# Editing a nanobody against an ABM domain-containing protein

Target, an ABM domain-containing protein: MLYTLVRLPKIKDGKDAEFREWFARSNEAFSKYPGFISRVLLEPNQGGNYASVVMHESLETFLAMHNSEEHDVLRNEVDAYFEGDPRPEFYTKVIG

Starting nanobody, numbered sequentially rather than by an antibody scheme: QVQLQESGGGLVQPGGSLRLSCAASGYKLRLIDLNWVRQAPGEGREWVSGITRNGGNTYYADSVKGRFTIARDNVKNTLYLLMDSLKSDDTAVYYCARLPFPFPDIDLNQYWGQGTQVTVSS

Here is the predicted structure of the unmutated complex.
Amino acid sequence: MLYTLVRLPKIKDGKDAEFREWFARSNEAFSKYPGFISRVLLEPNQGGNYASVVMHESLETFLAMHNSEEHDVLRNEVDAYFEGDPRPEFYTKVIG
Amino acid sequence: QVQLQESGGGLVQPGGSLRLSCAASGYKLRLIDLNWVRQAPGEGREWVSGITRNGGNTYYADSVKGRFTIARDNVKNTLYLLMDSLKSDDTAVYYCARLPFPFPDIDLNQYWGQGTQVTVSS
């Protein structure tokens, strides 16, 4: 099982609602891919940027989704809301 | 499906320069994040540099900052790695790939081509 912690860049001023709507819509689209388990958006309790925790059955299923044309369309759409680039970090669950 | 083919490797002396190329077919490279990864003999894969889709922000591993430059030519649909001040530690097979970065050190042979060999020796 692959866990991905994605540190998101700052969202452009005035685009927070559009970004949250995009995240929900993209989540629904990605949930149909084989090996997708979950994807949540996290708001910081103390200043800073959003983060996301994403779970896939394997790195292979993660890459199959992330290399899909549908992902590319959605990912290129959200660039309009970002002030920077997402930063994924990959983890393997060892307890839980 | 994007098809990527590396070229431009060779034998160079320490302090020398090379330009690697990664030609693409089947997709516009502007629409995907692209990376150079290298593998020295008997070692795991090491991320070297990345360039983001569209705006083209660039990122480098500390080991190559200031010496390597990643670039994308959207007209030729080609990714480049310009390598200057080469050291013996840069000896490796170099691969281009569509991968998020920083990428974990895992075996993805199904996503790699043959790569291009860079050898730095005196």

All structures and outcomes here are computed, not measured by experiment.

## Trial 1: N54D

The binder's N54, in CDR2, hydrogen-bonds to target N76 and D79. There is reason to expect that N54D weakens binding, so the starting design remains the reference, the best design so far. The variant cannot be reliably placed on the target. Aspartate probably fails because it swaps a hydrogen-bond donor for a negative charge beside D79.

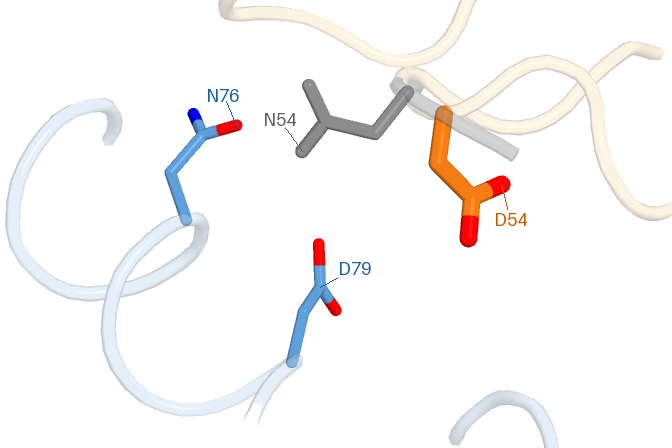
N54D beside target N76 and D79, with the old side chain gray, the new one orange and target residues blue. Dashes in these pictures mark polar contacts in a single prediction; some don't hold up in repeat predictions, and the text doesn't count them.

## Trial 2: L31M and L108F

Binder L31, in CDR1, makes a backbone hydrogen bond to target N76, while L108, in CDR3, rests against target L59 and L63. This variant's predicted binding is stronger, and it becomes the reference.

M31 keeps the bond and adds packing against target D72, V73 and N76. F108 retains both leucine partners, although binder Y59, I106 and Y111 lose packing contacts. Either new side chain may cover the target's helices better, but their effects cannot be separated here.

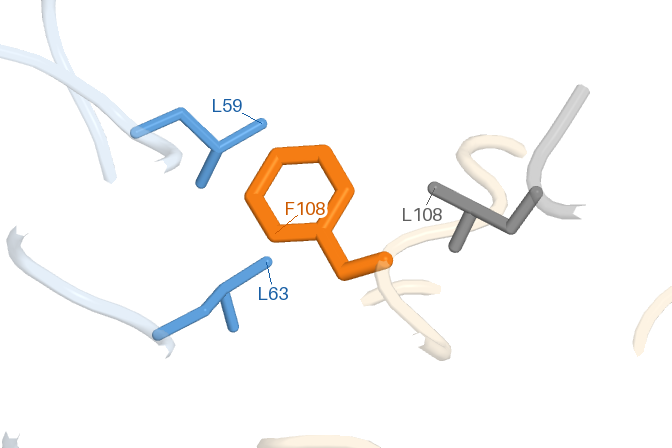
L108F near target L59 and L63, with the old binder overlaid on the new pose.

## Trial 3: G55R, N57S and N109A

Binder G55 and N109 have no lasting contacts, and N57 hydrogen-bonds to target D85. The predicted consequence for binding is a gain, so all three edits carry forward.

R55 forms a salt bridge with target D85, lies against G84 and hydrogen-bonds to the backbone of F82 and G84. S57 preserves the D85 bond, and A109 finds no partner. Arginine, a long, positively charged donor facing an acidic loop, is a plausible contributor, though this trial does not isolate it.

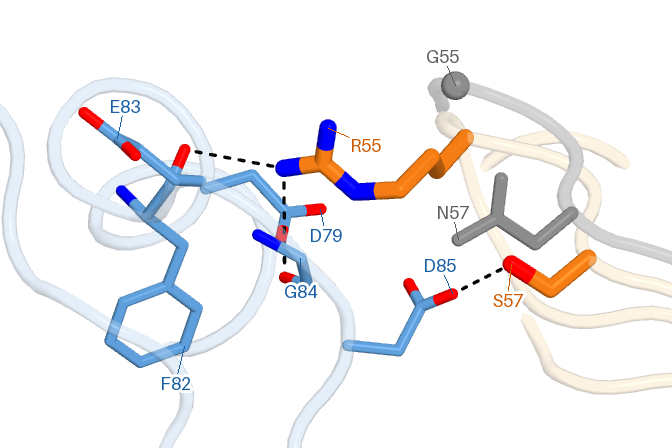
G55R and N57S beside target D79 and the F82 to D85 loop.

## Trial 4: N54K

Binder N54 bonds to target N76 and D79 and also leans on D79. With N54K, the binder is predicted to bind more weakly than the reference. K54 bonds only to the backbone of N76. A positive charge looks attractive near D79, but the short amide's geometry apparently matters more.

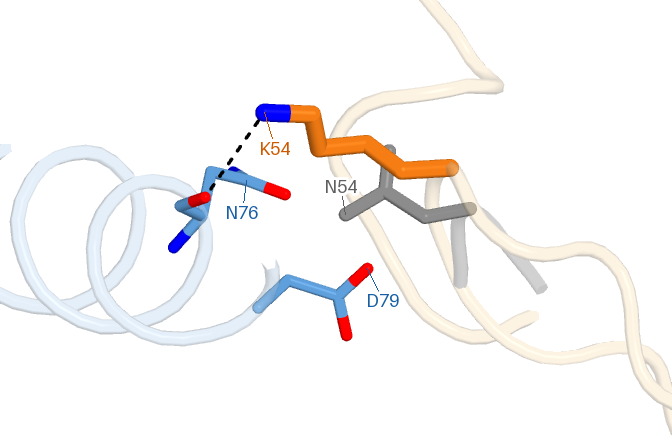
N54K with target N76 and D79.

## Trial 5: R55E

Binder R55 engages target F82, G84 and D85. We can expect R55E to weaken binding, and arginine stays. E55 has no stable contact, and binder T52 loses a hydrogen bond to D85. Glutamate cannot donate to backbone carbonyls and is probably repelled by the acidic loop.

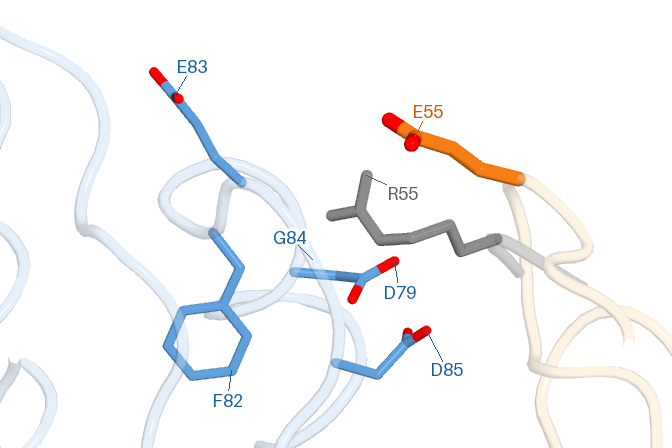
R55E beside target D79 and F82 to D85.

## Trial 6: Y111R

Binder Y111, in CDR3, only grazes target N67. The Y111R variant's computed binding is on par with the reference, so the edit is not kept. R111 finds no steady partner, suggesting a peripheral position. Binder M31 loses its packing against target D72, and binder R98 its bond to the target's H66 backbone, without evident cost.

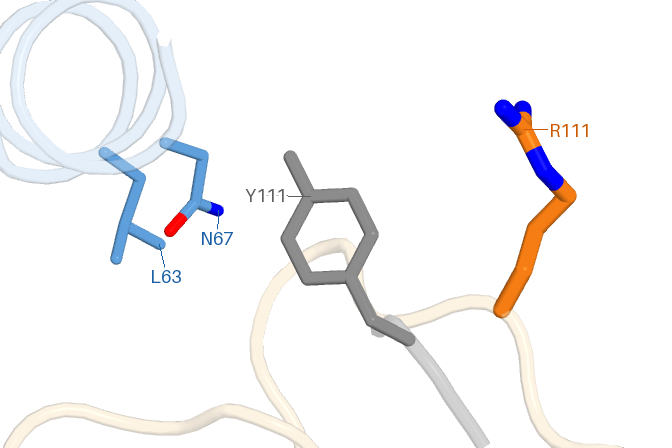
Y111R near target L63 and N67.

## Trial 7: R55G

This edit restores the binder's original glycine, removing the side chain that holds target F82, G84 and D85. The modelled effect on binding is a loss, so R55 remains.

The loop contacts vanish, along with the bond from binder T52 to D85. Because S57 and A109 are still present, this isolates a contribution from arginine. It also suggests that R55E suffers from missing contacts, whatever repulsion adds.

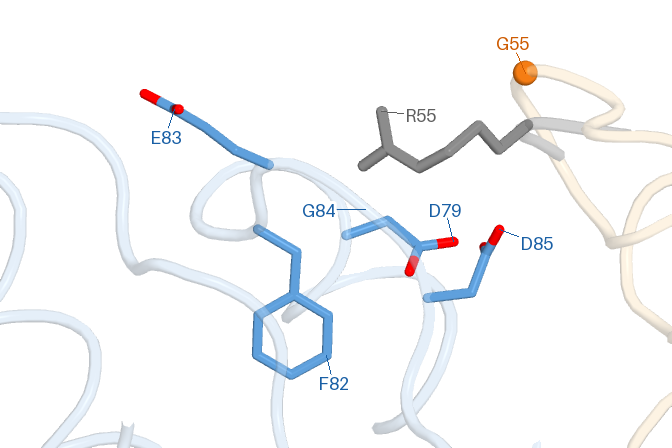
R55G beside target D79 and F82 to D85.

## Trial 8: N54G, S57N and F101W

Binder N54 bonds to target N76 and D79, S57 bonds to target D85, and F101 sits against target P88 and F90. This binder is predicted to bind far more weakly and is dropped.

The pose shifts, with W101 meeting target F62, H66 and P88 and making a backbone hydrogen bond to N67. Binder Y27, R30 and R55 gain contacts, and N57 still bonds to D85. However, G54 only brushes D79, M31 loses its bond to N76, and T52 lets go of D85. The missing amide, the bulkier ring or both could be responsible.

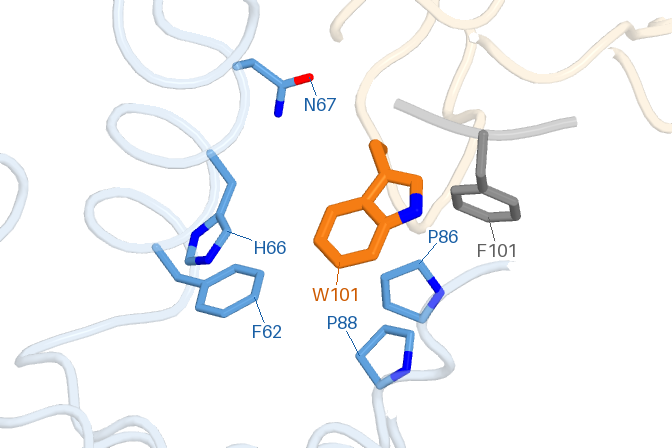
F101W among target F62, H66, N67, P86 and P88, with the old binder overlaid on the new pose.

## Trial 9: I106T

Binder I106, in CDR3, has no persistent target contact in the reference. There is reason to expect stronger binding from I106T, which becomes the new reference.

T106 makes no steady contact either. Elsewhere, binder F103 gains packing against target F90, while binder P100 leaves target L63. The loop may settle differently, but the contacts do not really explain the gain.

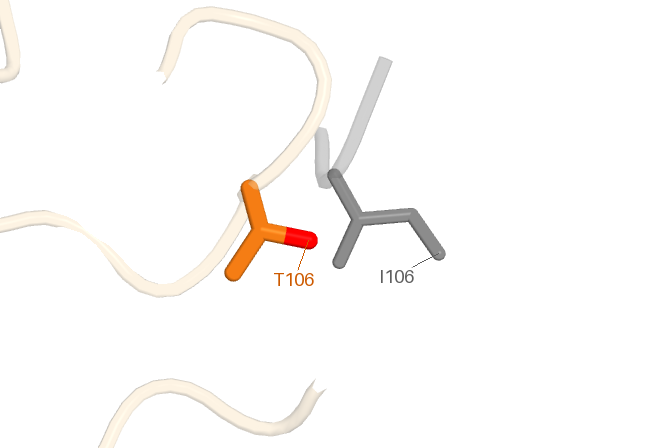
I106T, with no target residue near enough to draw.

## Trial 10: D107E

Binder D107 just brushes target L59. The D107E variant's predicted binding roughly matches the reference, which stays unchanged. The longer E107 skims L59 and L63, and an acid presumably has little to offer these leucines at either length.

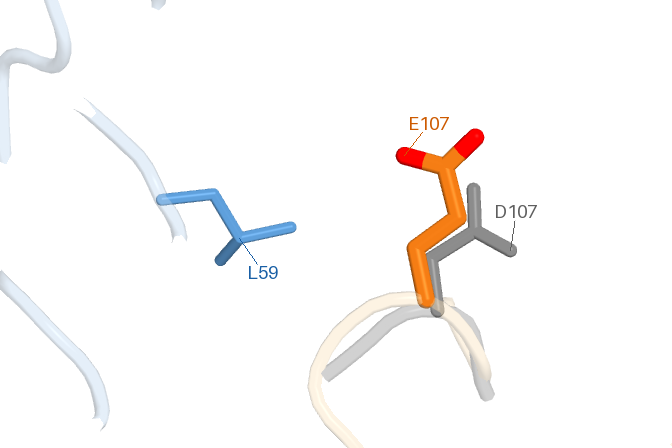
D107E next to target L59.

## Trial 11: I32L, T52D and R98E

Binder I32 grazes target D72, and T52 rests on target D85. Binder R98 forms a salt bridge with D72 and bonds to target N67 and the H66 backbone. The predicted consequence is a large loss of binding, and none of the edits is kept.

No reliable complex emerges. Repulsion is a likely cause, since both new acids replace residues that touch target aspartates, but blame cannot be assigned to one edit.

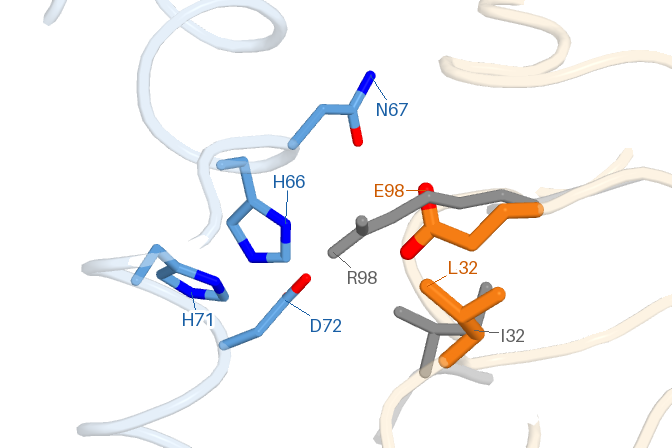
R98E and I32L near target H66, N67, H71 and D72, with the variant overlaid on the reference pose.

## Trial 12: F103M

Binder F103, in CDR3, lies against target F90. With F103M, the binder is expected to bind more strongly, and it becomes the reference.

M103 keeps the F90 contact, and binder R55 gains packing against target D85. Flexible methionine may fit the aromatic ring more comfortably, although such similar contacts leave the reason uncertain.

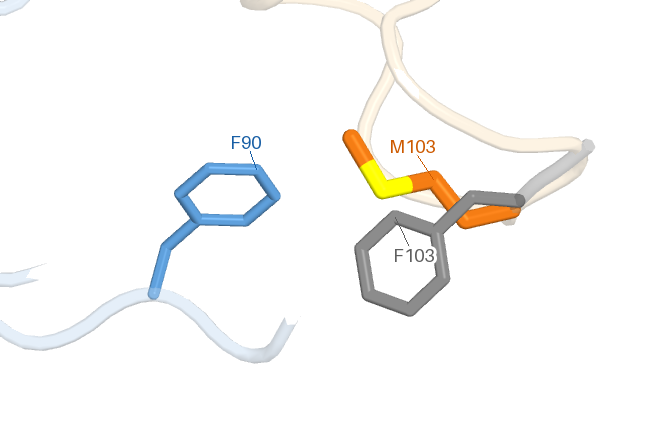
F103M against target F90.

## Trial 13: N54G and F108L

Binder N54 bonds to target N76 and D79, while F108 now nestles among target L2, L59, F62 and F90. We can expect this pair to weaken binding greatly, so the reference holds.

G54 scarcely reaches the asparagine's partners, and L108 retains only L59 and F90. Binder T52 loses its D85 bond and P100 its F90 contact, while binder Y59 and Q110 gain contacts. Both edits shrink a well-connected side chain, so both may contribute.

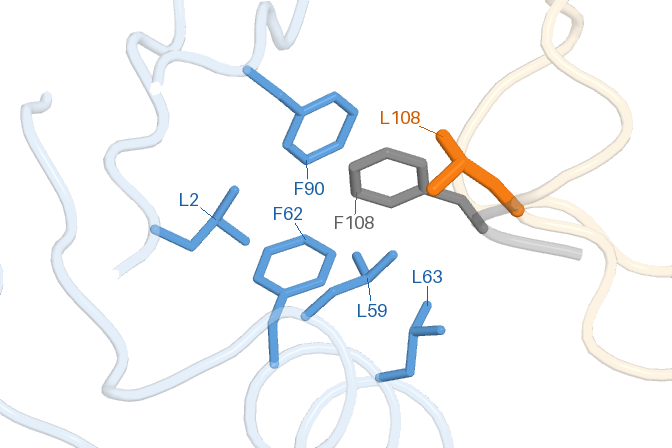
F108L among target L2, L59, F62, L63 and F90.

## Trial 14: T52S

Binder T52 both hydrogen-bonds to and presses against target D85. The T52S variant's computed binding is weaker than the reference's, so threonine stays.

Serine keeps the bond but not the packing, and binder R55 also stops packing against D85. Threonine's methyl group probably helps CDR2 fit closely around that aspartate.

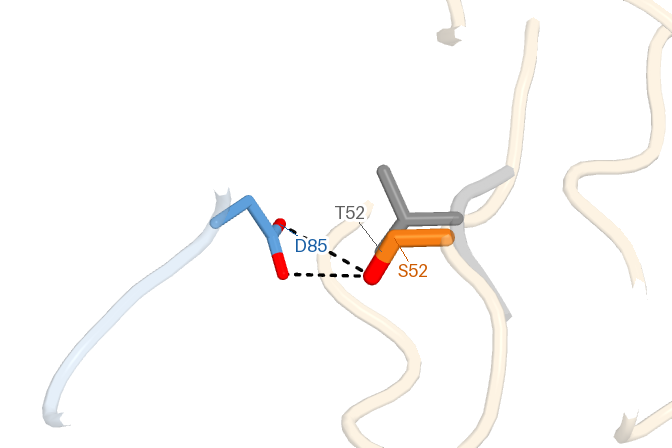
T52S beside target D85.

## Trial 15: F101Y and M103P

Binder F101 rests on target R87 and P88, and M103 on target F90. The modelled result is a large drop in binding, and both edits are discarded.

Y101 only skims target P86 to P88, and P103 loses hold of F90. Binder P102 and P104 pick up P88 and F90 instead, while binder Y27 loses packing against target D72. Proline may reshape CDR3, or the added hydroxyl may fit poorly against the strand.

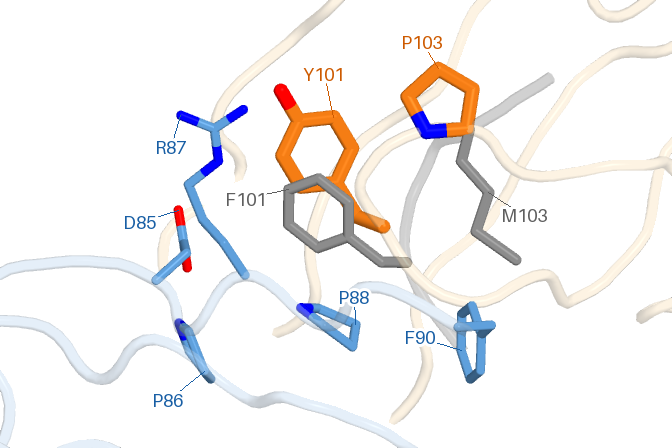
F101Y and M103P along target D85 to P88 and F90.

## Trial 16: I32V, S57L and R98A

Binder I32 lightly touches target D72, S57 bonds to target D85, and R98 engages target H66, N67 and D72. This binder is predicted to bind far more weakly and is set aside.

Its placement is too uncertain to read contacts. No acid is added this time, so removing the polar groups of R98 and S57 may be enough, though neither is removed alone.

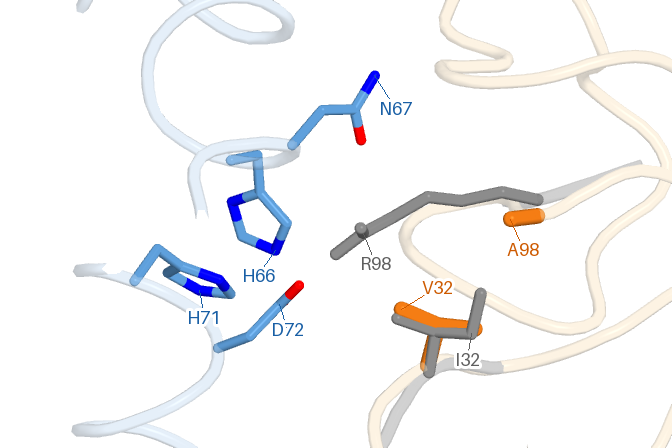
R98A and I32V near target H66, N67, H71 and D72, with the variant overlaid on the reference pose.

## Trial 17: T52S and F108L

Binder T52 holds target D85, and F108 contacts target L2, L59, F62 and F90. There is reason to expect much weaker binding from this pair, leaving the reference in place.

S52 keeps only its hydrogen bond, and L108 loses L2 and F62. Contacts also rearrange elsewhere, with binder P100 trading target F90 for L63. Since T52S alone costs less against the same reference, the aromatic ring at 108 probably matters in its own right.

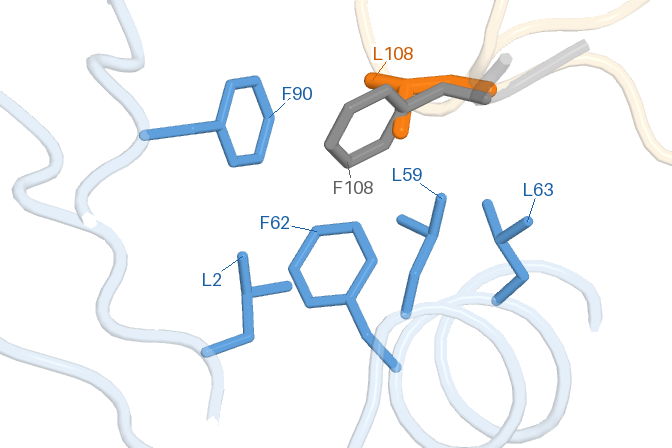
F108L with target L2, L59, F62, L63 and F90.

## The final design

The best design is that of trial 12, which carries L31M, G55R, N57S, F103M, I106T, L108F and N109A. It is predicted to bind far more strongly than the start, and its interface is modelled with confidence.

Final sequence: QVQLQESGGGLVQPGGSLRLSCAASGYKLRMIDLNWVRQAPGEGREWVSGITRNRGSTYYADSVKGRFTIARDNVKNTLYLLMDSLKSDDTAVYYCARLPFPMPDTDFAQYWGQGTQVTVSS

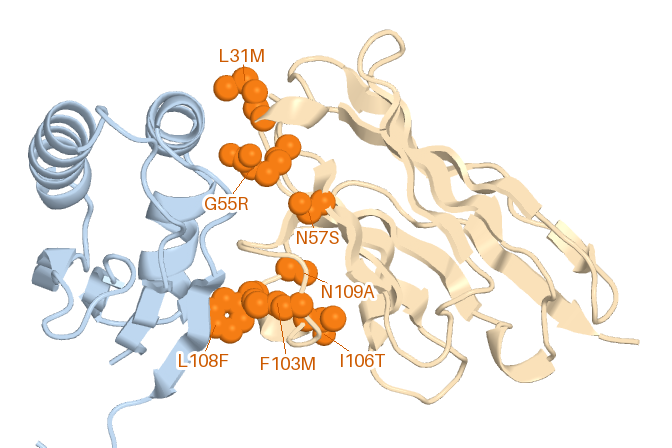
The final complex, with the target pale blue, the binder pale orange and side chains that differ from the start as orange spheres.

## What this target wants from a binder

Against the target's acidic surface, the predictions favor hydrogen-bond donors and well-placed positive charge. In CDR2, that means arginine at 55 for the target's F82 to D85 loop, threonine at 52 and a small polar residue at 57 for D85, and asparagine at 54 for N76 and D79. Binder Y27, M31, R53 and R98 gather around target D72. R98 looks important, although it is only edited in combination.

Against the hydrophobic patch and neighboring strand, the predictions favor nonpolar CDR3 side chains: phenylalanine at 108 for target L2, L59, F62 and F90, and methionine at 103 for F90, supported by binder P100 and F101. Threonine at 106 appears to help indirectly.

The predictions argue against acids facing the target's aspartates, lysine at 54, and trimming the side chains at 52, 55 or 108. Glycine at 54, tyrosine or tryptophan at 101, and proline at 103 also look risky, though that evidence comes only from combined edits.